# Editing an antibody Fv against a DUF4286 family protein

Target, a DUF4286 family protein from a Saprospiraceae bacterium: MISYNVSVTIDSEIEQEWVEWMKTIHIPDVMATGCFTEYRFYKLMKPEDEEGLTFIMQYKALTMEDYHRYSTDHAPALQQETHKRYKDRFVAFRTIMVEV

Starting Fv, with heavy (HC) and light (LC) chains each numbered sequentially: VH: QVQLQQSDAELVKPGASVKISCKASGYTSKLGRIHWAKQKPEQGLEWIGYINTSSGNTKYNEKFKGKATLTADKSSSTAYMQLNSLTSEDSAVYFCKRESSYHWGQGTTLTVSS VL: DIQMTQSPASLSVSVGETVTITCRASENIFDDLAWYQQKQGKSPQLLVYARELLDDGVPSRFSGSGSGTQYSLKINSLQSEDFGSYYCQHSSPLSITFGGGTRLEIK

The predicted pose of the binder on its target:
């Protein structure tokens, strides 16, 4: 089992719109690729004095091959849609984990 | 869209201190984390550190600890970098960037001249 | 800490040629790589983010590629306005790392 994790830090002013878009558009589009079997969507609990809001998406893939297919065939278009919509309001960081 | 405005170029003497500013323009009231970078003439870019403009928490590249001090004024949406004990090695252009953006500011040129 | 090694350090080419600049990371950076163009006396300008995505207004003769630890910027059919310096950048929650830069000069 592979966990593809995307951490996104956004401007706080767009939180409500960002969360709605993630739930109704972006996450469904990622899941529709067939590369992942489930997801979890979290808001990072952070000190009340920290600016920006960080969210973590975890997408579970059965194999590394499924993740590579996503990364090669689907990720560029999906990332471009995020940049087009939220230009200058977000930065993303990615990690890959294997279930032990 | 939020644009960063950096303070004007500075000409200063060795041993002095200087404070460079980075301010958001437009309607955004929060900066988030602000990153700073240095570029000496005809050389590459070096990351200096960041400040969380809400909490005041900082992280520095080890090379710049003691040289640079990052601060912020939350009420004016302005981040600052102070450089102390200036030498000719500090002559450079200094850039700032919001963490939530890929775009760097226009830069502030610092010239340290005897 | 992640190290970024950019090559070549300089390149002398003619208008119309195709060039490739590379960045190698010391560990997998999962496509979190941007490319910047810098003209003399100007700030770095974003060309490419997330490995291959072009910023608005960037000509299609620029393209990014790569995966894992090795990434490239390609400029097809080089134009006179493309001369200058190029930098790769990796960002993490803890720091920003730049490649050493590539000066692209007219032959």
């Amino acid at each position: 089992m592979i966990s593809y994790n995307v951490s996104v830090t956004i401007d706080s002013e767009i939180e409500q719109e960002w969360v709605e878009w993630m739930k109704t558009i972006h996450i469904p589009d990622v899941m529709a690729t067939g590369c992942f079997t489930e997801y979890r969507f979290y808001k990072l609990m952070k000190p009340e004095d920290e600016e920006g809001l960080t969210f973590i998406m975890q997408y579970k893939a059965l194999t590394m091959e499924d993740y590579h297919r996503y990364s090669t065939d689907h990720a560029p278009a999906l990332q471009q849609e995020t940049h087009k919509r939220y230009k200058d309001r977000f930065v993303a960081f990615r990690t890959i984990m294997v279930e032990v | 869209q939020v644009q960063l405005q950096q303070s004007d170029a500075e000409l200063v003497k060795p041993g002095a201190s200087v404070k460079i500013s980075c301010k958001a323009s437009g309607y955004t009231s929060k900066l988030g984390r602000i990153h700073w970078a240095k570029q000496k003439p005809e050389q590459g870019l070096e990351w200096i550190g960041y400040i969380n403009t809400s909490s005041g928490n900082t992280k520095y590249n080890e090379k710049f600890k003691g040289k640079a001090t990052l601060t912020a004024d939350k009420s004016s949406s302005t981040a600052y970098m102070q450089l102390n004990s200036l030498t000719s090695e500090d002559s450079a252009v200094y850039f700032c960037k919001r963490e939530s953006s890929y775009h760097w500011g226009q830069g502030t040129t610092l010239t340290v001249s005897s | 800490d992640i190290q970024m090694t950019q090559s070549p350090a300089s390149l002398s080419v003619s208008v119309g040629e195709t060039v490739t600049i590379t960045c190698r990371a010391s560990e997998n950076i999962f496509d979190d790589l941007a490319w910047y163009q810098q003209k003399q006396g100007k700030s770095p300008q974003l060309l490419v983010y997330a490995r291959e995505l072009l910023d608005d207004g960037v000509p299609s003769r620029f393209s990014g590629s790569g995966s894992g630890t090795q990434y490239s910027l390609k400029i097809n059919s080089l134009q006179s306005e493309d001369f200058g310096s190029y930098y790769c950048q990796h960002s993490s929650p803890l720091s920003i790392t730049f490649g050493g830069g590539t000066r692209l000069e007219i032959k």

Every structure and binding effect described here was computed rather than measured.

## Variant 1: HC N to R at position 52

With N to R at HC position 52, the design was predicted to bind about as well as the starting Fv, which remained the incumbent. In CDR-H2, HC N52 had rested against target E50. Arginine kept that contact and added a salt bridge, but also brought its positive charge near target K46. Attraction and repulsion may have cancelled.

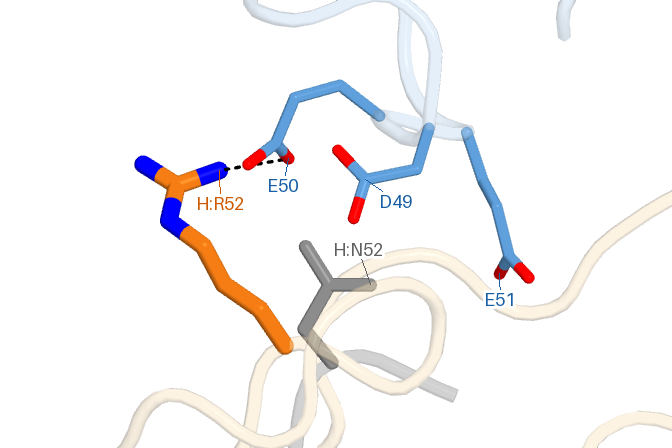
HC N (gray) to R (orange) at position 52, with target D49, E50 and E51 in blue. The close-ups each come from a single predicted structure, whose polar contacts are dashed; the text follows the consensus of the predictions, so the two can differ.

## Variant 2: LC R to Y at position 51

Were the binder to take on R to Y at LC position 51, the prediction was for essentially unchanged binding. The CDR-L2 arginine had only grazed target S71 and P76, and tyrosine grazed P76 alone. Such a peripheral side chain probably contributed little either way, and the edit was dropped.

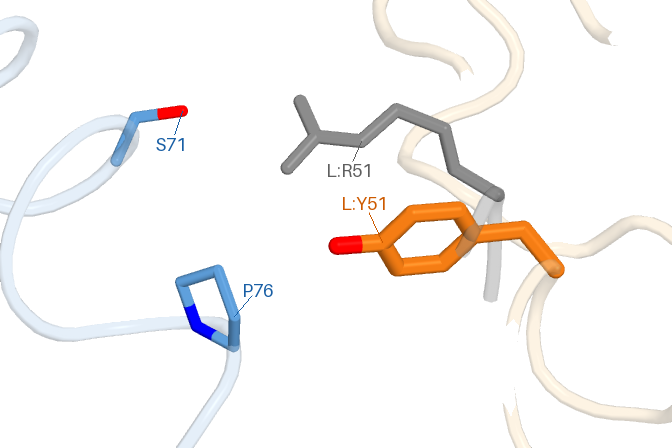
LC R to Y at position 51, with target S71 and P76.

## Variant 3: HC S to Y at position 54

The takeaway for S to Y at HC position 54 was that predicted binding held steady. The CDR-H2 serine had lain against target E51. Tyrosine leaned on target E50 instead, while HC N52 lost its contact there. One contact seemed simply to replace another, and the incumbent stayed.

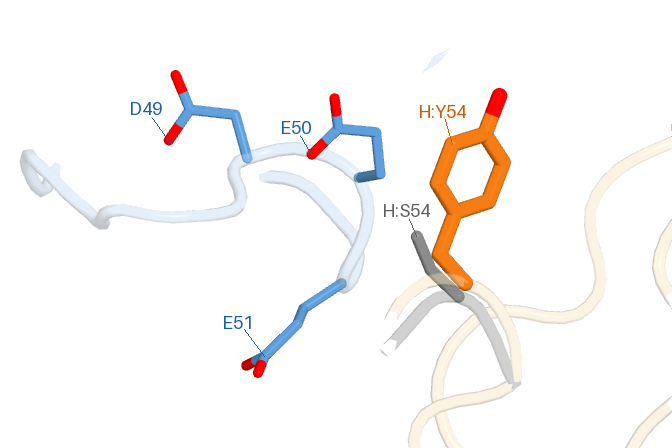
HC S to Y at position 54, with target D49, E50 and E51.

## Variant 4: LC L to V at position 53

Here L to V at LC position 53 kept modelled binding level. The CDR-L2 leucine had sat on a target helix at P76, Q79 and Q80, whereas the shorter valine met Q79, Q80 and H83. The helix apparently accepted either aliphatic side chain, although the salt bridge from LC D55 to target K87 was lost. Leucine was retained.

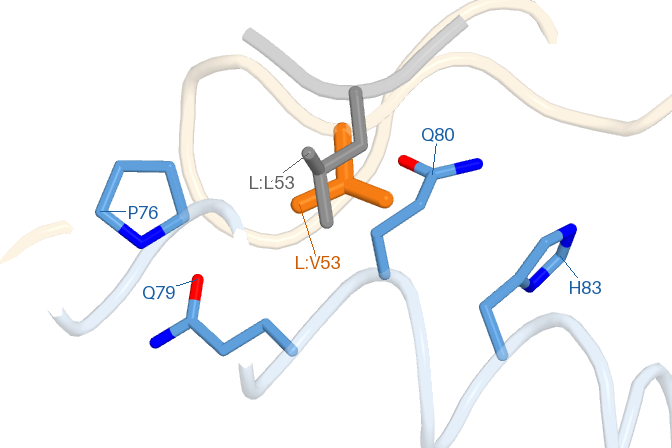
LC L to V at position 53, with target P76, Q79, Q80 and H83.

## Variant 5: HC S to T at position 100

Consider S to T at HC position 100. Relative to the incumbent, predicted affinity was greatly raised. The CDR-H3 serine had hydrogen-bonded to target D11, paired its backbone with those of R89 and F90, and touched F90. Threonine preserved all this and also nestled against target T9, I10 and R89.

Nearby, HC E99 reached target V91, and HC Y102 gained contact with target K87 and a backbone hydrogen bond to D88, though a few contacts elsewhere lapsed. Threonine's extra methyl group plausibly filled space beside the target's strands without sacrificing the hydroxyl. This variant became the incumbent.

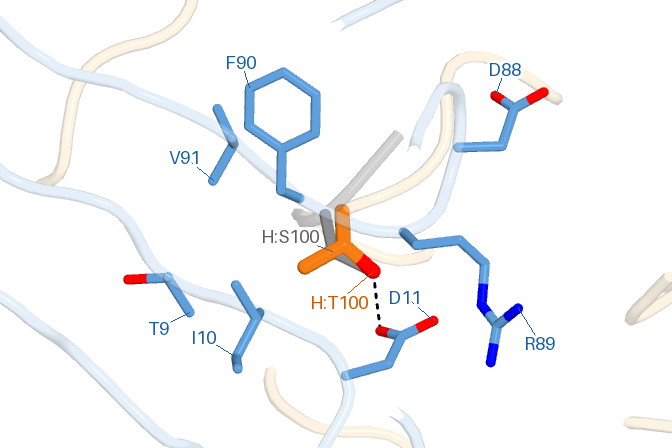
HC S to T at position 100, with target T9 through D11 and D88 through V91.

## Variant 6: HC S to D at position 101

In silico, affinity with S to D at HC position 101 declined sharply relative to the incumbent. Serine had hydrogen-bonded to target D88, and aspartate placed a negative charge beside that acid. The binder shifted, and both HC R98 and HC T100 lost their bonds to target D11. Repulsion probably unsettled CDR-H3, and the edit was discarded.

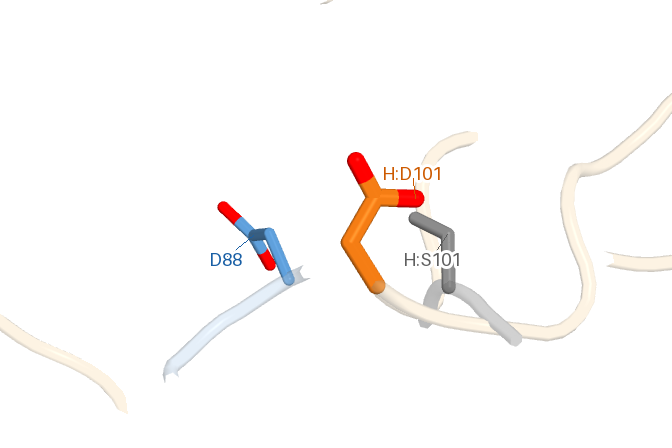
HC S to D at position 101 near target D88, with the old binder laid onto the new pose.

## Variant 7: HC Y to K at position 27

With Y to K at HC position 27, predicted binding ranked alongside that of the incumbent, which stayed. The CDR-H1 tyrosine had merely brushed target E13, and lysine found no lasting partner. An opposite charge in the neighbourhood did not guarantee a salt bridge.

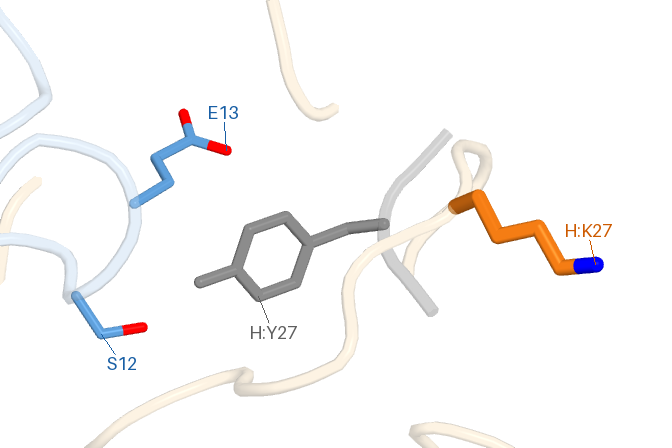
HC Y to K at position 27, with target S12 and E13.

## Variant 8: HC S to R at position 101

Were the binder to adopt S to R at HC position 101, the expected result was a large loss of binding. In place of serine's hydrogen bond to target D88, arginine lay against that residue, bonded to its backbone and formed a salt bridge with target D11. However, it also approached the positive target R89, and HC H103 lost a hydrogen bond to D88. Repulsion or crowding may have outweighed the new bridge. Serine was kept.

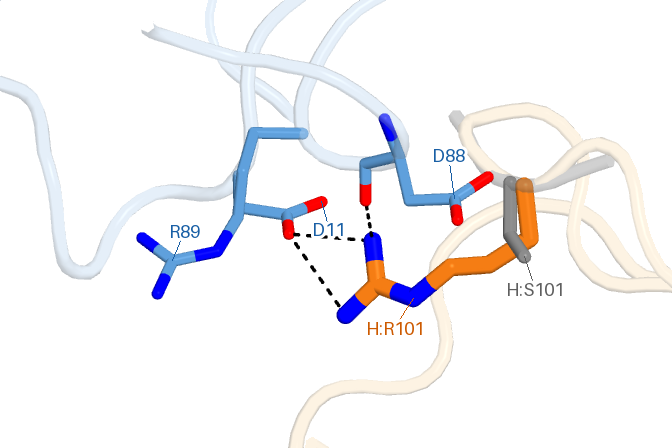
HC S to R at position 101, with target D11, D88 and R89.

## Variant 9: HC T to M at position 100

The takeaway for T to M at HC position 100 was that computed binding deteriorated. Methionine touched target T9, I10, F90 and V91, but lacked threonine's hydrogen bond to D11 and its backbone pairing. The salt bridge from HC R98 to target D11 also disappeared. A long nonpolar side chain seemed a poor match for this partly polar site, and threonine stayed.

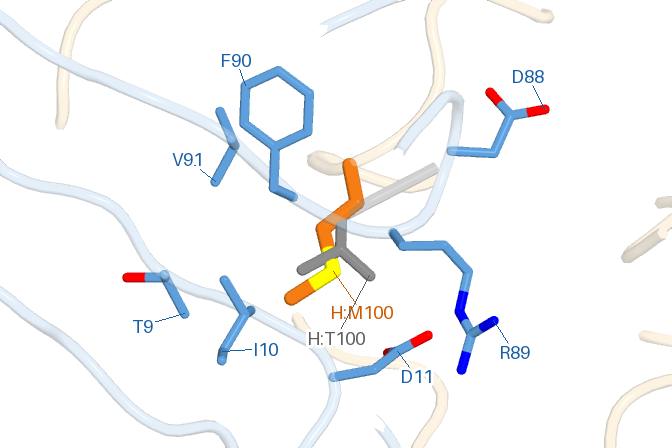
HC T to M at position 100, with target T9 through D11 and D88 through V91.

## Variant 10: HC S to F at position 54

Here S to F at HC position 54 lowered predicted binding and was not adopted. In the incumbent, serine touched target E51 and hydrogen-bonded to its backbone. Phenylalanine gave up that bond and lay against target D49, E50 and E51, an acidic loop probably ill suited to a nonpolar ring. Tyrosine's earlier tolerance might have reflected its hydroxyl, or the fact that serine in the starting Fv had no such bond to lose.

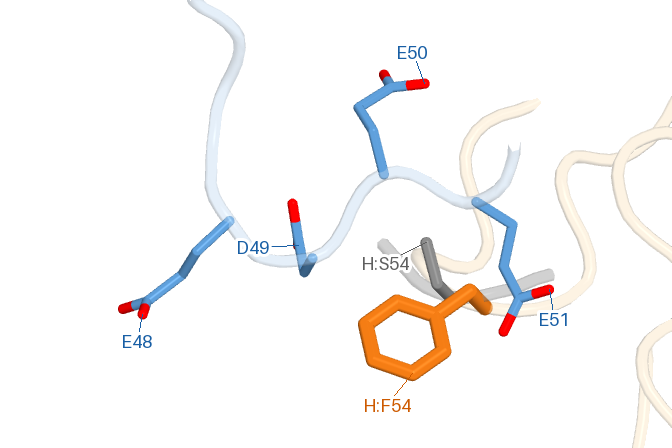
HC S to F at position 54, with target E48 through E51.

## Variant 11: LC D to E at position 32

Consider D to E at LC position 32. Modelled affinity rose above the incumbent's. The CDR-L1 aspartate had formed a salt bridge with target R94. Glutamate kept it and added a hydrogen bond to target H83, so its extra methylene probably let one carboxylate span a strand and a helix. Elsewhere, new hydrogen bonds joined the LC F30 backbone to target Q79 and HC T28 to target E13, although HC R33 came near the like-charged target K46. This variant, carrying HC T100 and LC E32, became the incumbent.

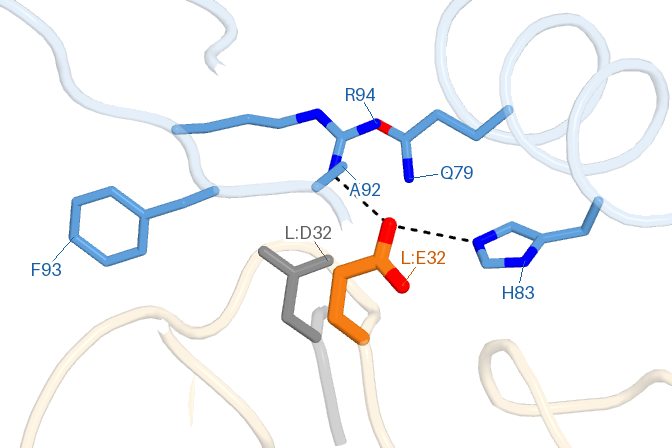
LC D to E at position 32, with target Q79, H83 and A92 through R94.

## Variant 12: HC T to Q at position 100

In silico, affinity with T to Q at HC position 100 was on par with the incumbent's. Glutamine still touched target R89 and F90, but lost threonine's hydrogen bonds and its contacts with target T9 and I10. The contacts did not explain why this cost so little, though polarity may have distinguished glutamine from methionine. Threonine was retained.

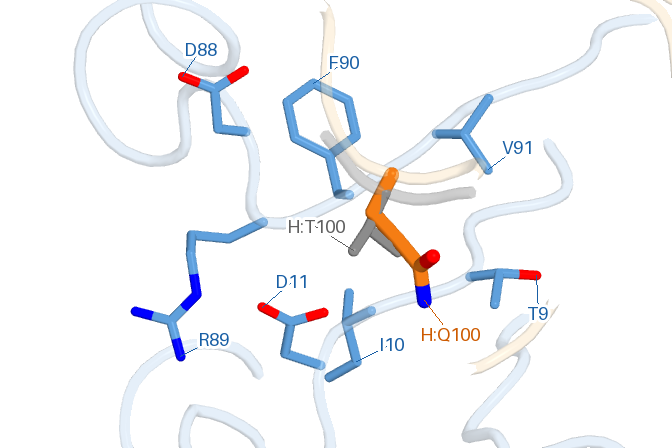
HC T to Q at position 100, with target T9 through D11 and D88 through V91.

## Variant 13: HC T to P at position 100

With T to P at HC position 100, predicted binding ranked far below the incumbent's. Proline touched target D88, R89 and F90 but made none of threonine's hydrogen bonds, and HC R98 and HC S101 lost theirs to D88. Since glutamine had shed many of the same bonds harmlessly, proline's rigid ring may have done further damage by distorting the loop. The edit was rejected.

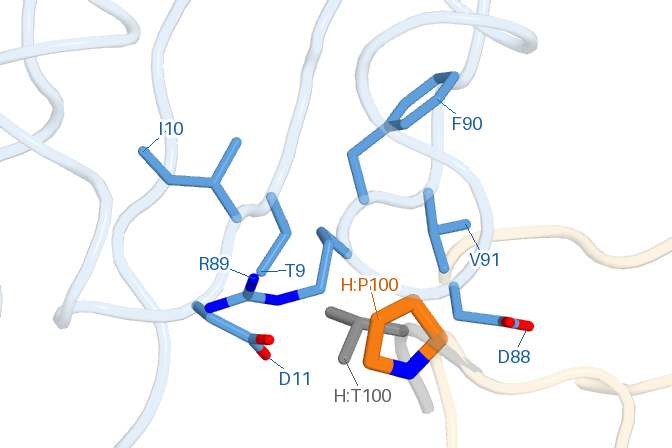
HC T to P at position 100, with target T9 through D11 and D88 through V91.

## Variant 14: HC S to Q at position 101

Were the binder to take on S to Q at HC position 101, no real change in binding was predicted. Glutamine rested against target D88 without serine's hydrogen bond, while HC Y27 gained a bond to target R89. Neutrality therefore seemed to matter more here than serine's particular bond. The incumbent stood.

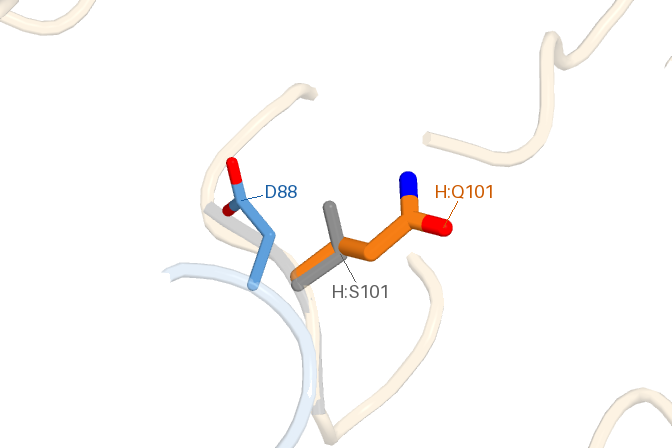
HC S to Q at position 101, with target D88.

## Variant 15: LC D to Q at position 55

The takeaway for D to Q at LC position 55 was that computed binding held steady. The CDR-L2 salt bridge to target K87 became a hydrogen bond, and HC H103 also bonded to that lysine. These polar contacts may have compensated for the lost charge pair. Aspartate stayed.

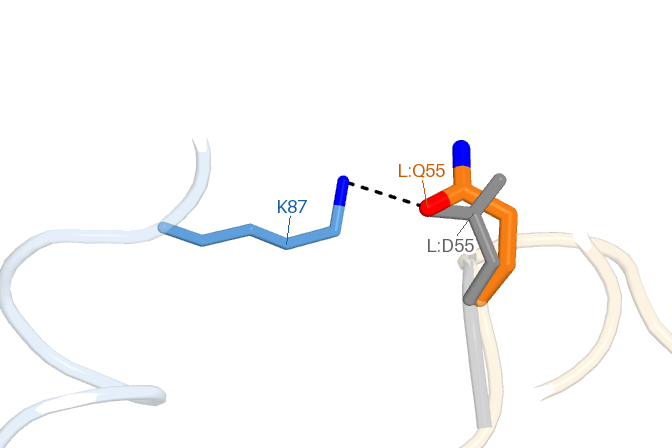
LC D to Q at position 55, with target K87.

## Variant 16: HC S to R at position 101, alongside LC E32

Here S to R at HC position 101, now made on the incumbent carrying LC E32, lowered predicted binding. Arginine again traded serine's hydrogen bond for a bridge to target D11 and a bond to the D88 backbone, while sitting near target R89. HC R98 lost its own bond to that backbone, and HC T100 lost contact with target T9 and backbone pairing with F90. Arginine seemed to gain contacts at its neighbours' expense, and it was not kept.

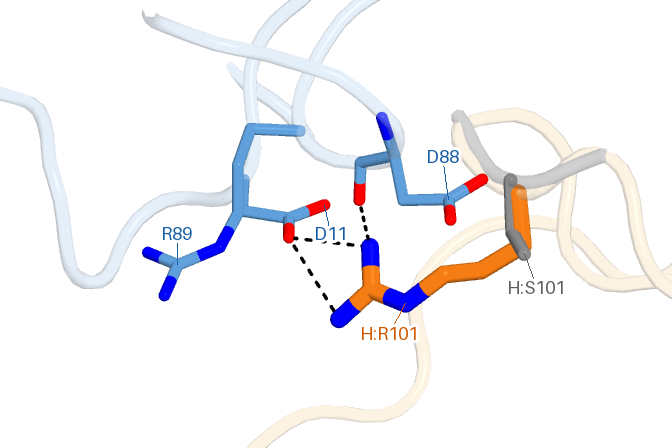
HC S to R at position 101, with target D11, D88 and R89.

## The final design and what the target wanted

The best design combined S to T at HC position 100 with D to E at LC position 32. It was predicted to bind far better than the starting Fv, and its interface was modelled with confidence.

Final sequence: VH: QVQLQQSDAELVKPGASVKISCKASGYTSKLGRIHWAKQKPEQGLEWIGYINTSSGNTKYNEKFKGKATLTADKSSSTAYMQLNSLTSEDSAVYFCKRETSYHWGQGTTLTVSS VL: DIQMTQSPASLSVSVGETVTITCRASENIFDELAWYQQKQGKSPQLLVYARELLDDGVPSRFSGSGSGTQYSLKINSLQSEDFGSYYCQHSSPLSITFGGGTRLEIK

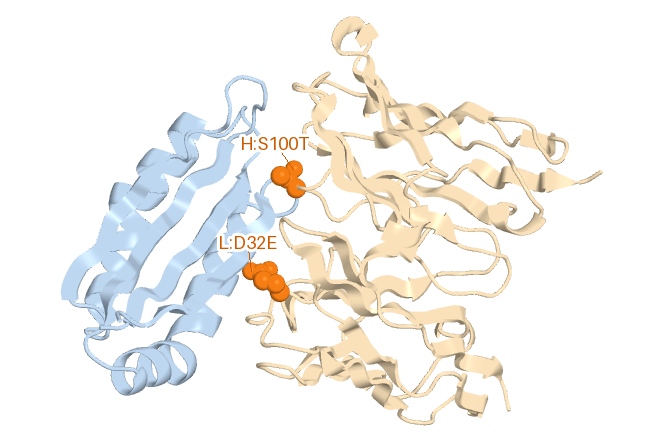
The whole final complex, with the target pale blue, the binder pale orange and the side chains that differ from the start as orange spheres.

The predictions favored an interface centred on CDR-H3. HC position 100 did best with polar threonine, fitted against target T9, I10, D11, R89 and F90, though glutamine matched it. HC position 101 suited a neutral polar residue, serine or glutamine, beside target D88, while HC R98 paired with target D11. At LC position 32, the longer acid was preferred, reaching both target H83 and R94. LC position 53 accepted leucine or valine against the helix, and LC position 55 an acid or an amide facing target K87.

The predictions disfavored methionine, proline or the original serine at HC position 100, a charge of either sign at HC position 101, and phenylalanine at HC position 54 against the acidic loop. Overall, they rewarded small extensions that preserved a side chain's chemistry while increasing its reach.